Replacing residues in a minibinder for a DUF1697 protein

The target was a DUF1697 domain-containing protein.

Target sequence: MTRYVALLRAVNIGGGSSMVMTELKEVFVSCGFDGVATYIQSGNVVFGCPETDEVAILAEIDRGIKQRWGRDVPVLLRSLAELDAMIAANPYLDVQTDHTKLLVTMLSSDPGADKQAALAAPPGETGTLTLLGRDVFVHVPDGYGRSKLSNAFVEKKTGVVGTTRNWRSVLKLRDMAAA

Starting minibinder: MSDEEILAALQAIQNRLYYAQYQARKRLYAAFLSGRDTSGIERELADLRRRAKVIRKMIKEQRERIKRAKQ

Predicted complex (target, then binder):
Amino acid sequence: MTRYVALLRAVNIGGGSSMVMTELKEVFVSCGFDGVATYIQSGNVVFGCPETDEVAILAEIDRGIKQRWGRDVPVLLRSLAELDAMIAANPYLDVQTDHTKLLVTMLSSDPGADKQAALAAPPGETGTLTLLGRDVFVHVPDGYGRSKLSNAFVEKKTGVVGTTRNWRSVLKLRDMAAA
Amino acid sequence: MSDEEILAALQAIQNRLYYAQYQARKRLYAAFLSGRDTSGIERELADLRRRAKVIRKMIKEQRERIKRAKQ
Repeated sequence: MTRYVALLRAVNIGGGSSMVMTELKEVFVSCGFDGVATYIQSGNVVFGCPETDEVAILAEIDRGIKQRWGRDVPVLLRSLAELDAMIAANPYLDVQTDHTKLLVTMLSSDPGADKQAALAAPPGETGTLTLLGRDVFVHVPDGYGRSKLSNAFVEKKTGVVGTTRNWRSVLKLRDMAAA
Repeated sequence: MSDEEILAALQAIQNRLYYAQYQARKRLYAAFLSGRDTSGIERELADLRRRAKVIRKMIKEQRERIKRAKQ
């Protein structure tokens, strides 16, 4: 039995996108997943299943979401082991103790070494970012709202779909997955 | 090089050092799980961390130069 976190991209975008977290939980239960729990309103779902093929797991989730809401919602997946590795890898923990200034943009795939080497903050930006594997670590000393290092910026530079969470949420989701 | 170009170059070096640390940690974990000697990788990682600390200081100093030049 492997523990996972699913992260939905762009949950509750305006218009007809009303996704209630209790209904999202029910969709994951209907996929046959164990110990399903949601965290806050951002589309974070913790669960267990014996399957280890990420593509197969995501296909089941996509089918359930499409059946319930008629929508294709990008979903990212991380195992507990991947979350532990991510937390150990964050280079900005050495220089920032205020976790409100730390974020991670999780990507659906590894963009490769060329994208890793090329990823840089635009001129004038006080924040920094680093791509390690399929996670982009973001440090924003002046706050995320003032930074150009948005989810859209990262997706544009890497060419890969992603979703962004603050560091506190990453730590909480990891703890929930380990419980 | 302009002050901004120097900062960008230092940040590129920092990016490479973070990536090298990431790759070394992966090799360290694999060696640990297989019962192999980890001391060489541990020394490599310590060296990379020392170099990253130097680059971090240089970036901080370069940012202060840029800030003063805008006064």

All structures and binding outcomes here were predicted by computer, and none was measured in an experiment.

The first candidate changed the binder from N to Q at position 15, Y to M at 22 and R to E at 25. For predicted binding, this was highly detrimental. In the starting design, N15 hydrogen-bonded to the target's Q116, Y22 lay against its L132 and G133, and R25 grazed its A88 and A89. The candidate could not be placed reliably, so no single replacement could be blamed. The starting design remained the template, the best design so far.

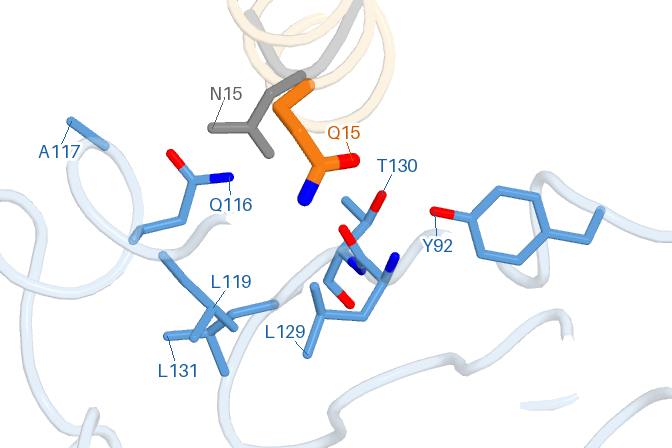
N to Q at 15, overlaid on the template's pose near Q116 and L119, with the old side chain gray, the new one orange and target residues blue. Throughout, dashed lines are the polar contacts of just the one model drawn; the text follows the consensus of the predictions, so the two can differ.

Next came K to L at position 26, in the binder's first helix. Relative to the template, predicted binding improved, and L26 was carried forward. Neither lysine nor leucine touched the target consistently, so the contacts did not explain the gain.

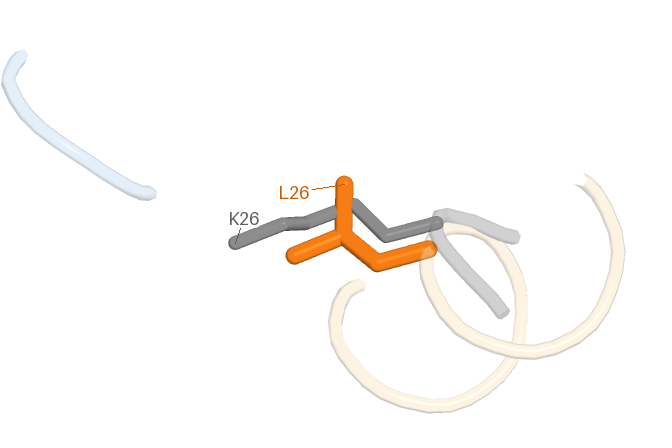
K to L at 26, with no target residue near enough to draw.

Another candidate combined N to Q at position 15, Q to H at 21 and Y to G at 22. It was a keeper, predicted to bind better, and became the template. The binder shifted on the target. Q15 hydrogen-bonded to the backbone of target L119 instead of Q116, and H21 gave a previously idle position packing against target P91 and a hydrogen bond to D94.

G22 only brushed the surface, but binder Y19 now reached target T130 in place of Y18, Q23 met target L132, and R25 bonded to the backbone of target A88. Removing the bulky tyrosine may have let the helix settle differently, though the three replacements were not separated.

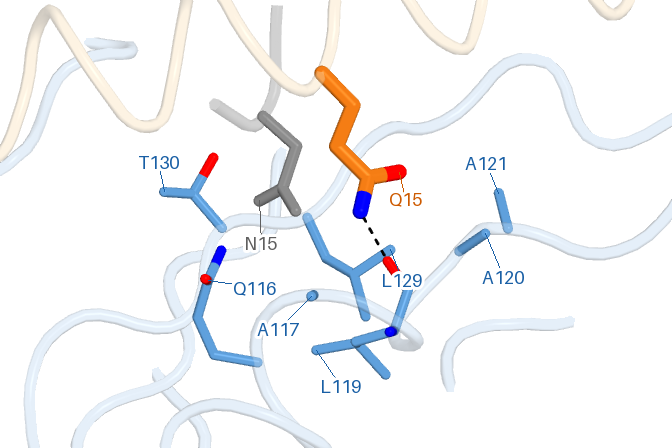
N to Q at 15, beside target Q116, L119 and A120.

For modelled binding, H to Y at position 21 was detrimental. Tyrosine kept both histidine's packing on target P91 and its hydrogen bond to D94. However, binder R25 lost its salt bridge to that aspartate, and binder R49 stopped packing against it. The larger ring may have crowded these arginines.

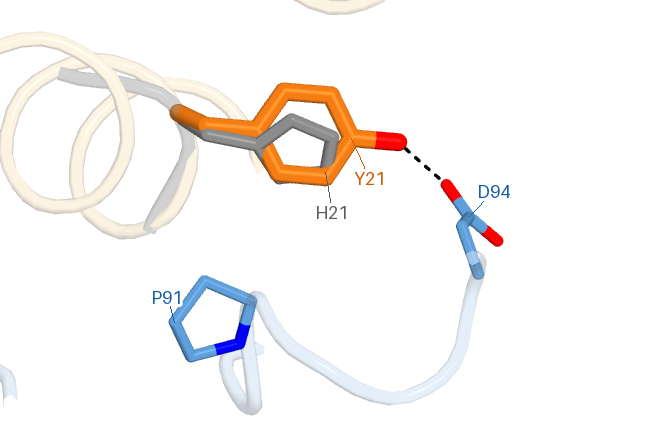
H to Y at 21, beside target P91 and D94.

With Q to I at position 23, predicted binding stayed about level, and the template kept Q23. Both side chains rested on target L132, so a more hydrophobic partner for that leucine apparently added little.

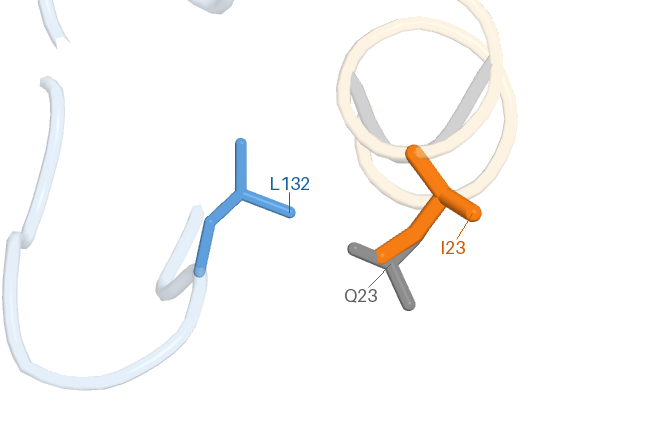
Q to I at 23, beside target L132.

The candidate with Y to F at position 18, Y to R at 29 and R to Q at 63 was dropped for weaker predicted binding. F18 still packed against target P91 and Y92, and added V95. R29 kept target D84 and A85 but lost A88, while Q63, in the second helix, gave up target T126. Binder R25 also lost its hydrogen bond to the backbone of target N90. Together, these losses may have outweighed the new contact.

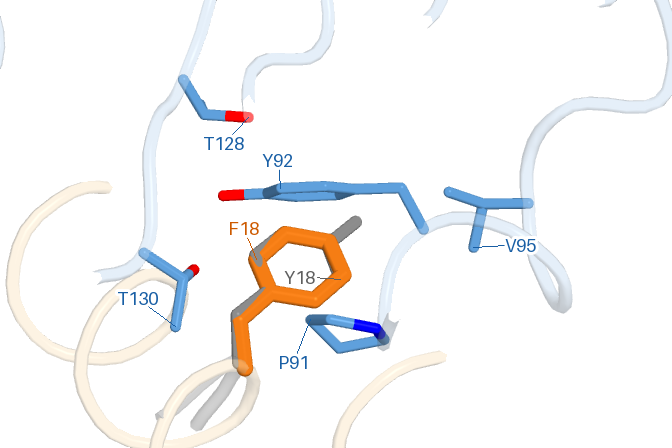
Y to F at 18, beside target P91, Y92 and V95.

On its own, Y to R at position 18 was highly detrimental to computed binding. Tyrosine had rested against the rings of target P91 and Y92, whereas the arginine candidate had no dependable binding position. A flexible, charged side chain was probably a poor substitute for a flat aromatic face there.

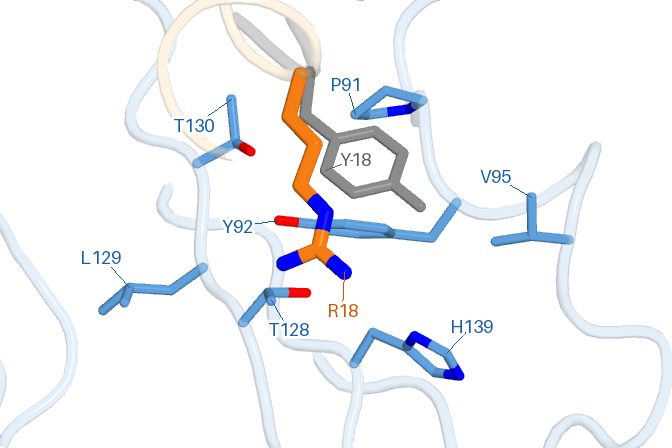
Y to R at 18, overlaid on the template's pose near target P91 and Y92.

The next replacements were Q to M at position 15, Y to D at 18 and R to S at 49. Against the template, predicted binding deteriorated sharply. M15 lost the hydrogen bond to target L119, D18 left target P91 and Y92, and S49 only grazed target D94, where arginine had formed a salt bridge. Binder Y19 also came off target T130. Polar links and packing disappeared together, leaving each one's share unclear.

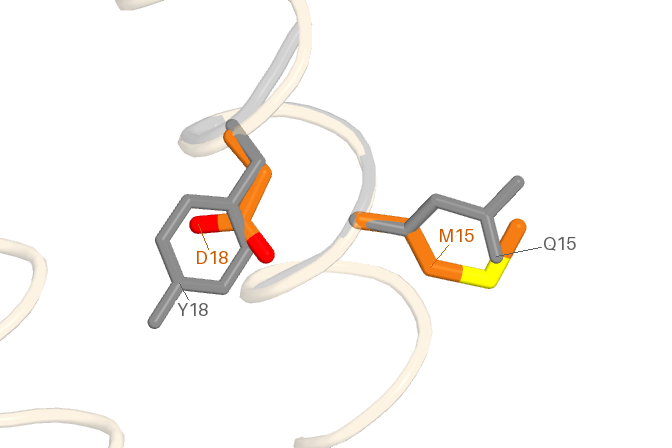
Y to D at 18 and Q to M at 15, with the old binder overlaid on the new pose and no target residue near enough to draw.

A candidate carrying Y to R at position 18, R to E at 25 and L to E at 26 was dropped, with far worse predicted binding. It yielded no trustworthy complex. In the template, R25 hydrogen-bonded to the target backbone at A88 and N90 and paired with D94, while L26 now lay on target A85 and A89. Glutamate seemed ill suited to either role, but R18 alone had already caused a large loss.

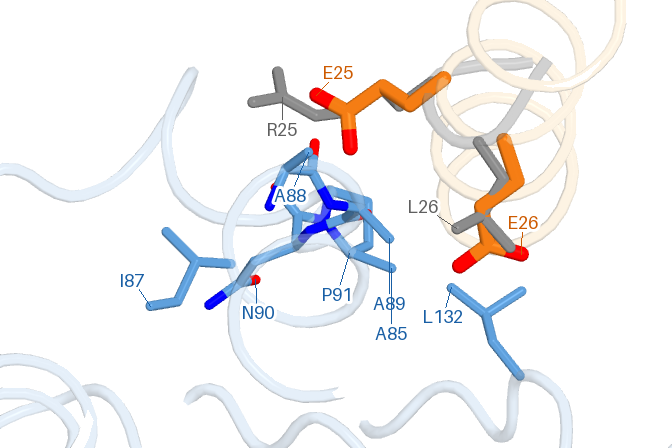
R to E at 25 and L to E at 26, overlaid on the template's pose near target A85, A88, A89 and N90.

For predicted binding, Q to N at position 11 was neutral, and Q11 stayed. Glutamine hydrogen-bonded to the backbone of target E125, while the shorter asparagine made no lasting contact. That bond apparently contributed little.

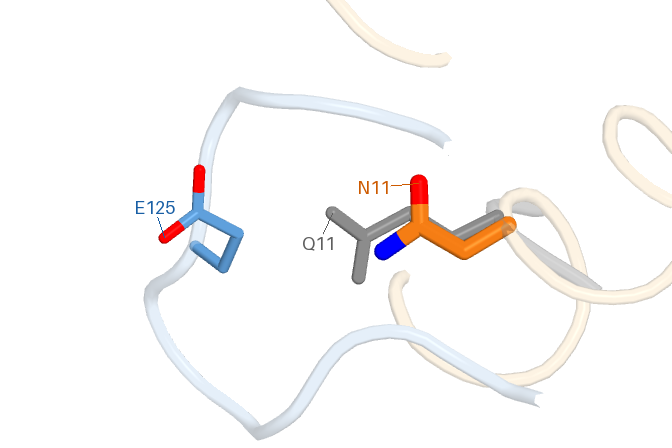
Q to N at 11, beside target E125.

After H to L at position 21, modelled binding was essentially unchanged, and the template kept H21. Leucine preserved the packing on target P91 but could not hydrogen-bond to D94. Since tyrosine had kept that bond and fared worse, fit seemed to matter more here than hydrogen bonding.

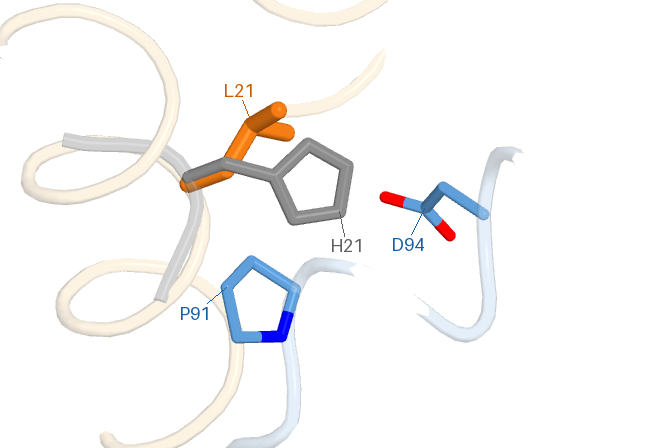
H to L at 21, beside target P91 and D94.

The candidate with G to V at position 22 was dropped, as it was expected to bind far worse. Glycine sat just against target A89, P91 and L132, and with valine no convincing arrangement emerged. Tyrosine had fitted here before the binder shifted, but the newer pose probably left no room for a branched side chain.

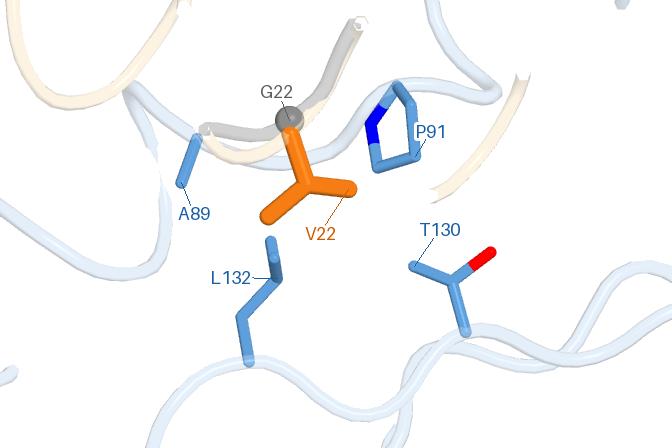
G to V at 22, overlaid on the template's pose near target A89, P91 and L132.

Together, Q to E at position 14, L to M at 26 and Y to H at 29 were detrimental to predicted binding. Position 14 skimmed target T128 either way. M26 kept target A89 and traded A85 for L132, while H29 retained tyrosine's contacts with target D84, A85 and A88. These modest differences did not clearly explain the decline.

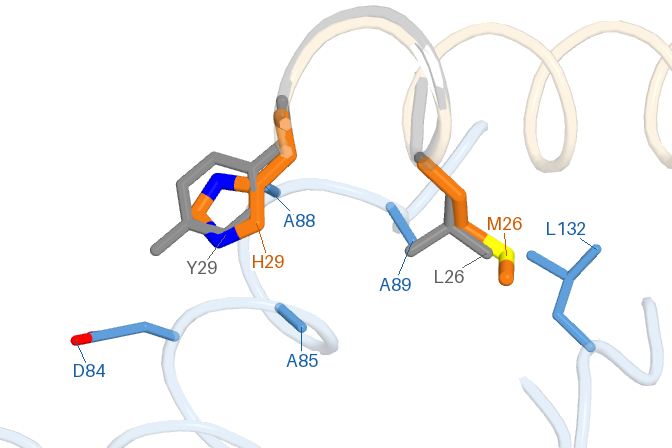
Y to H at 29 and L to M at 26, beside target D84, A85, A88, A89 and L132.

Then came Y to N at position 29, R to S at 49 and R to Q at 56. Computed binding fell far below the template's. N29 touched only target A88, S49 replaced the salt bridge to target D94 with a hydrogen bond, and Q56 lost target V95. Binder Y18 picked up V95, but L26 slipped off target A85. The smaller side chains probably gave up too much packing and charge pairing between them.

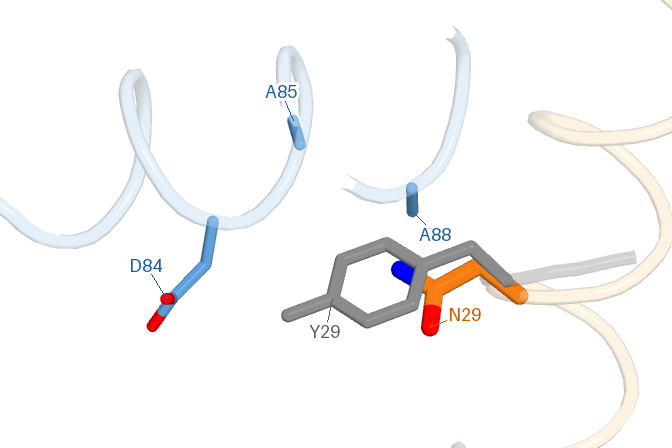
Y to N at 29, beside target D84, A85 and A88.

The candidate with only Y to E at position 29 was discarded for much weaker predicted binding. Tyrosine had covered target D84, A85 and A88, and the new design could not be positioned with any certainty. Glutamate likely both removed that broad packing surface and brought a repelling negative charge toward D84.

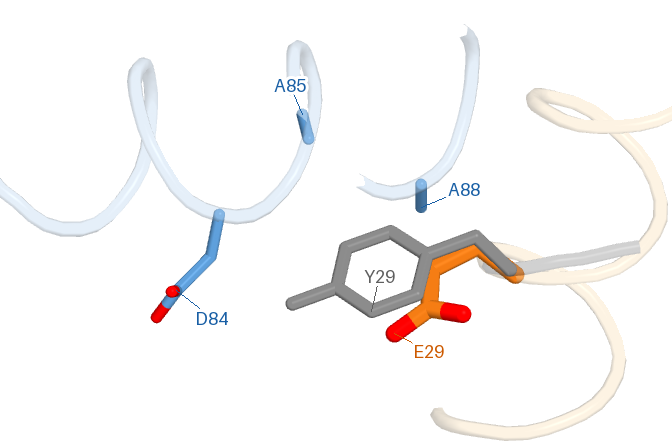
Y to E at 29, overlaid on the template's pose near target D84, A85 and A88.

For modelled binding, R to I at position 56 was neutral, and R56 stayed. Arginine leaned on target V95 from the second helix, whereas isoleucine scarcely reached it, suggesting that this contact was dispensable.

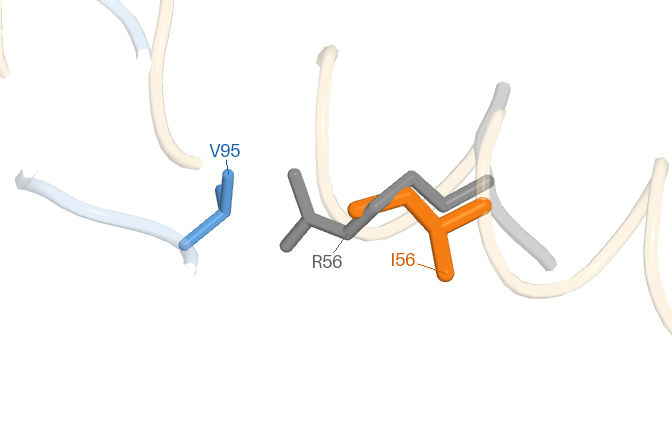
R to I at 56, beside target V95.

Another candidate combined Q to I at position 11, R to S at 25 and L to V at 26. Relative to the template, predicted binding deteriorated greatly. I11 lost the bond to target E125, and V26 left target A85 and only brushed A89. S25 still packed on target A89 but lacked arginine's backbone hydrogen bonds and its salt bridge to target D94. Losing that network was a plausible cause, although position 25 was never changed alone.

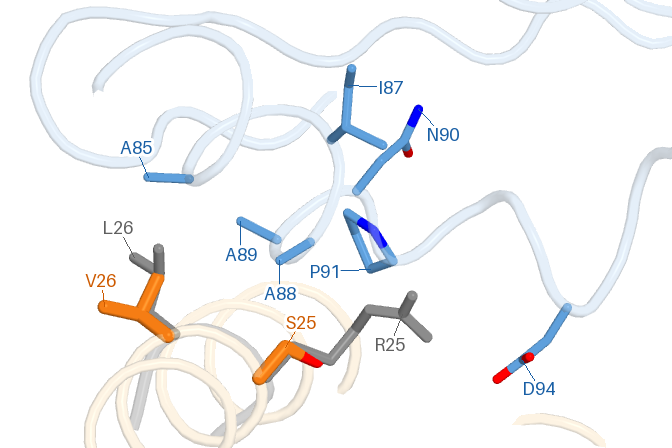
R to S at 25 and L to V at 26, beside target A85, A88, A89, N90 and D94.

The best design overall carried K to L at 26, N to Q at 15, Q to H at 21 and Y to G at 22. It was predicted to bind far better than the start, with a confidently modelled interface.

Final sequence: MSDEEILAALQAIQQRLYYAHGQARLRLYAAFLSGRDTSGIERELADLRRRAKVIRKMIKEQRERIKRAKQ

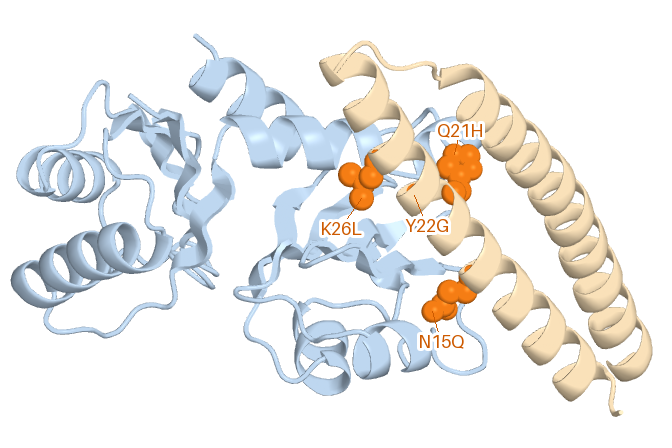
The final complex, with the target pale blue, the binder pale orange and side chains that differ from the start as orange spheres.

The predictions favored a binder whose first helix lay close along the target's D84 to V95 stretch. That meant tyrosine at 18 against target P91 and Y92, tiny glycine at 22, and tyrosine at 29 over target D84, A85 and A88. Position 21 suited a medium-sized side chain, histidine or leucine, on target P91. Leucine was favored at 26, where it ended up on target A85 and A89.

On the less direct evidence of combined replacements, the predictions also favored arginines at 25 and 49 around target D94, with binder R25 and Q15 hydrogen-bonding to the target backbone. Binder positions 11, 23 and 56 each tolerated an alternative. The choices to avoid in this pose were a charged residue at 18, tyrosine at 21, added bulk at 22, glutamate at 29 and, probably, short or acidic side chains in place of the arginines facing D94.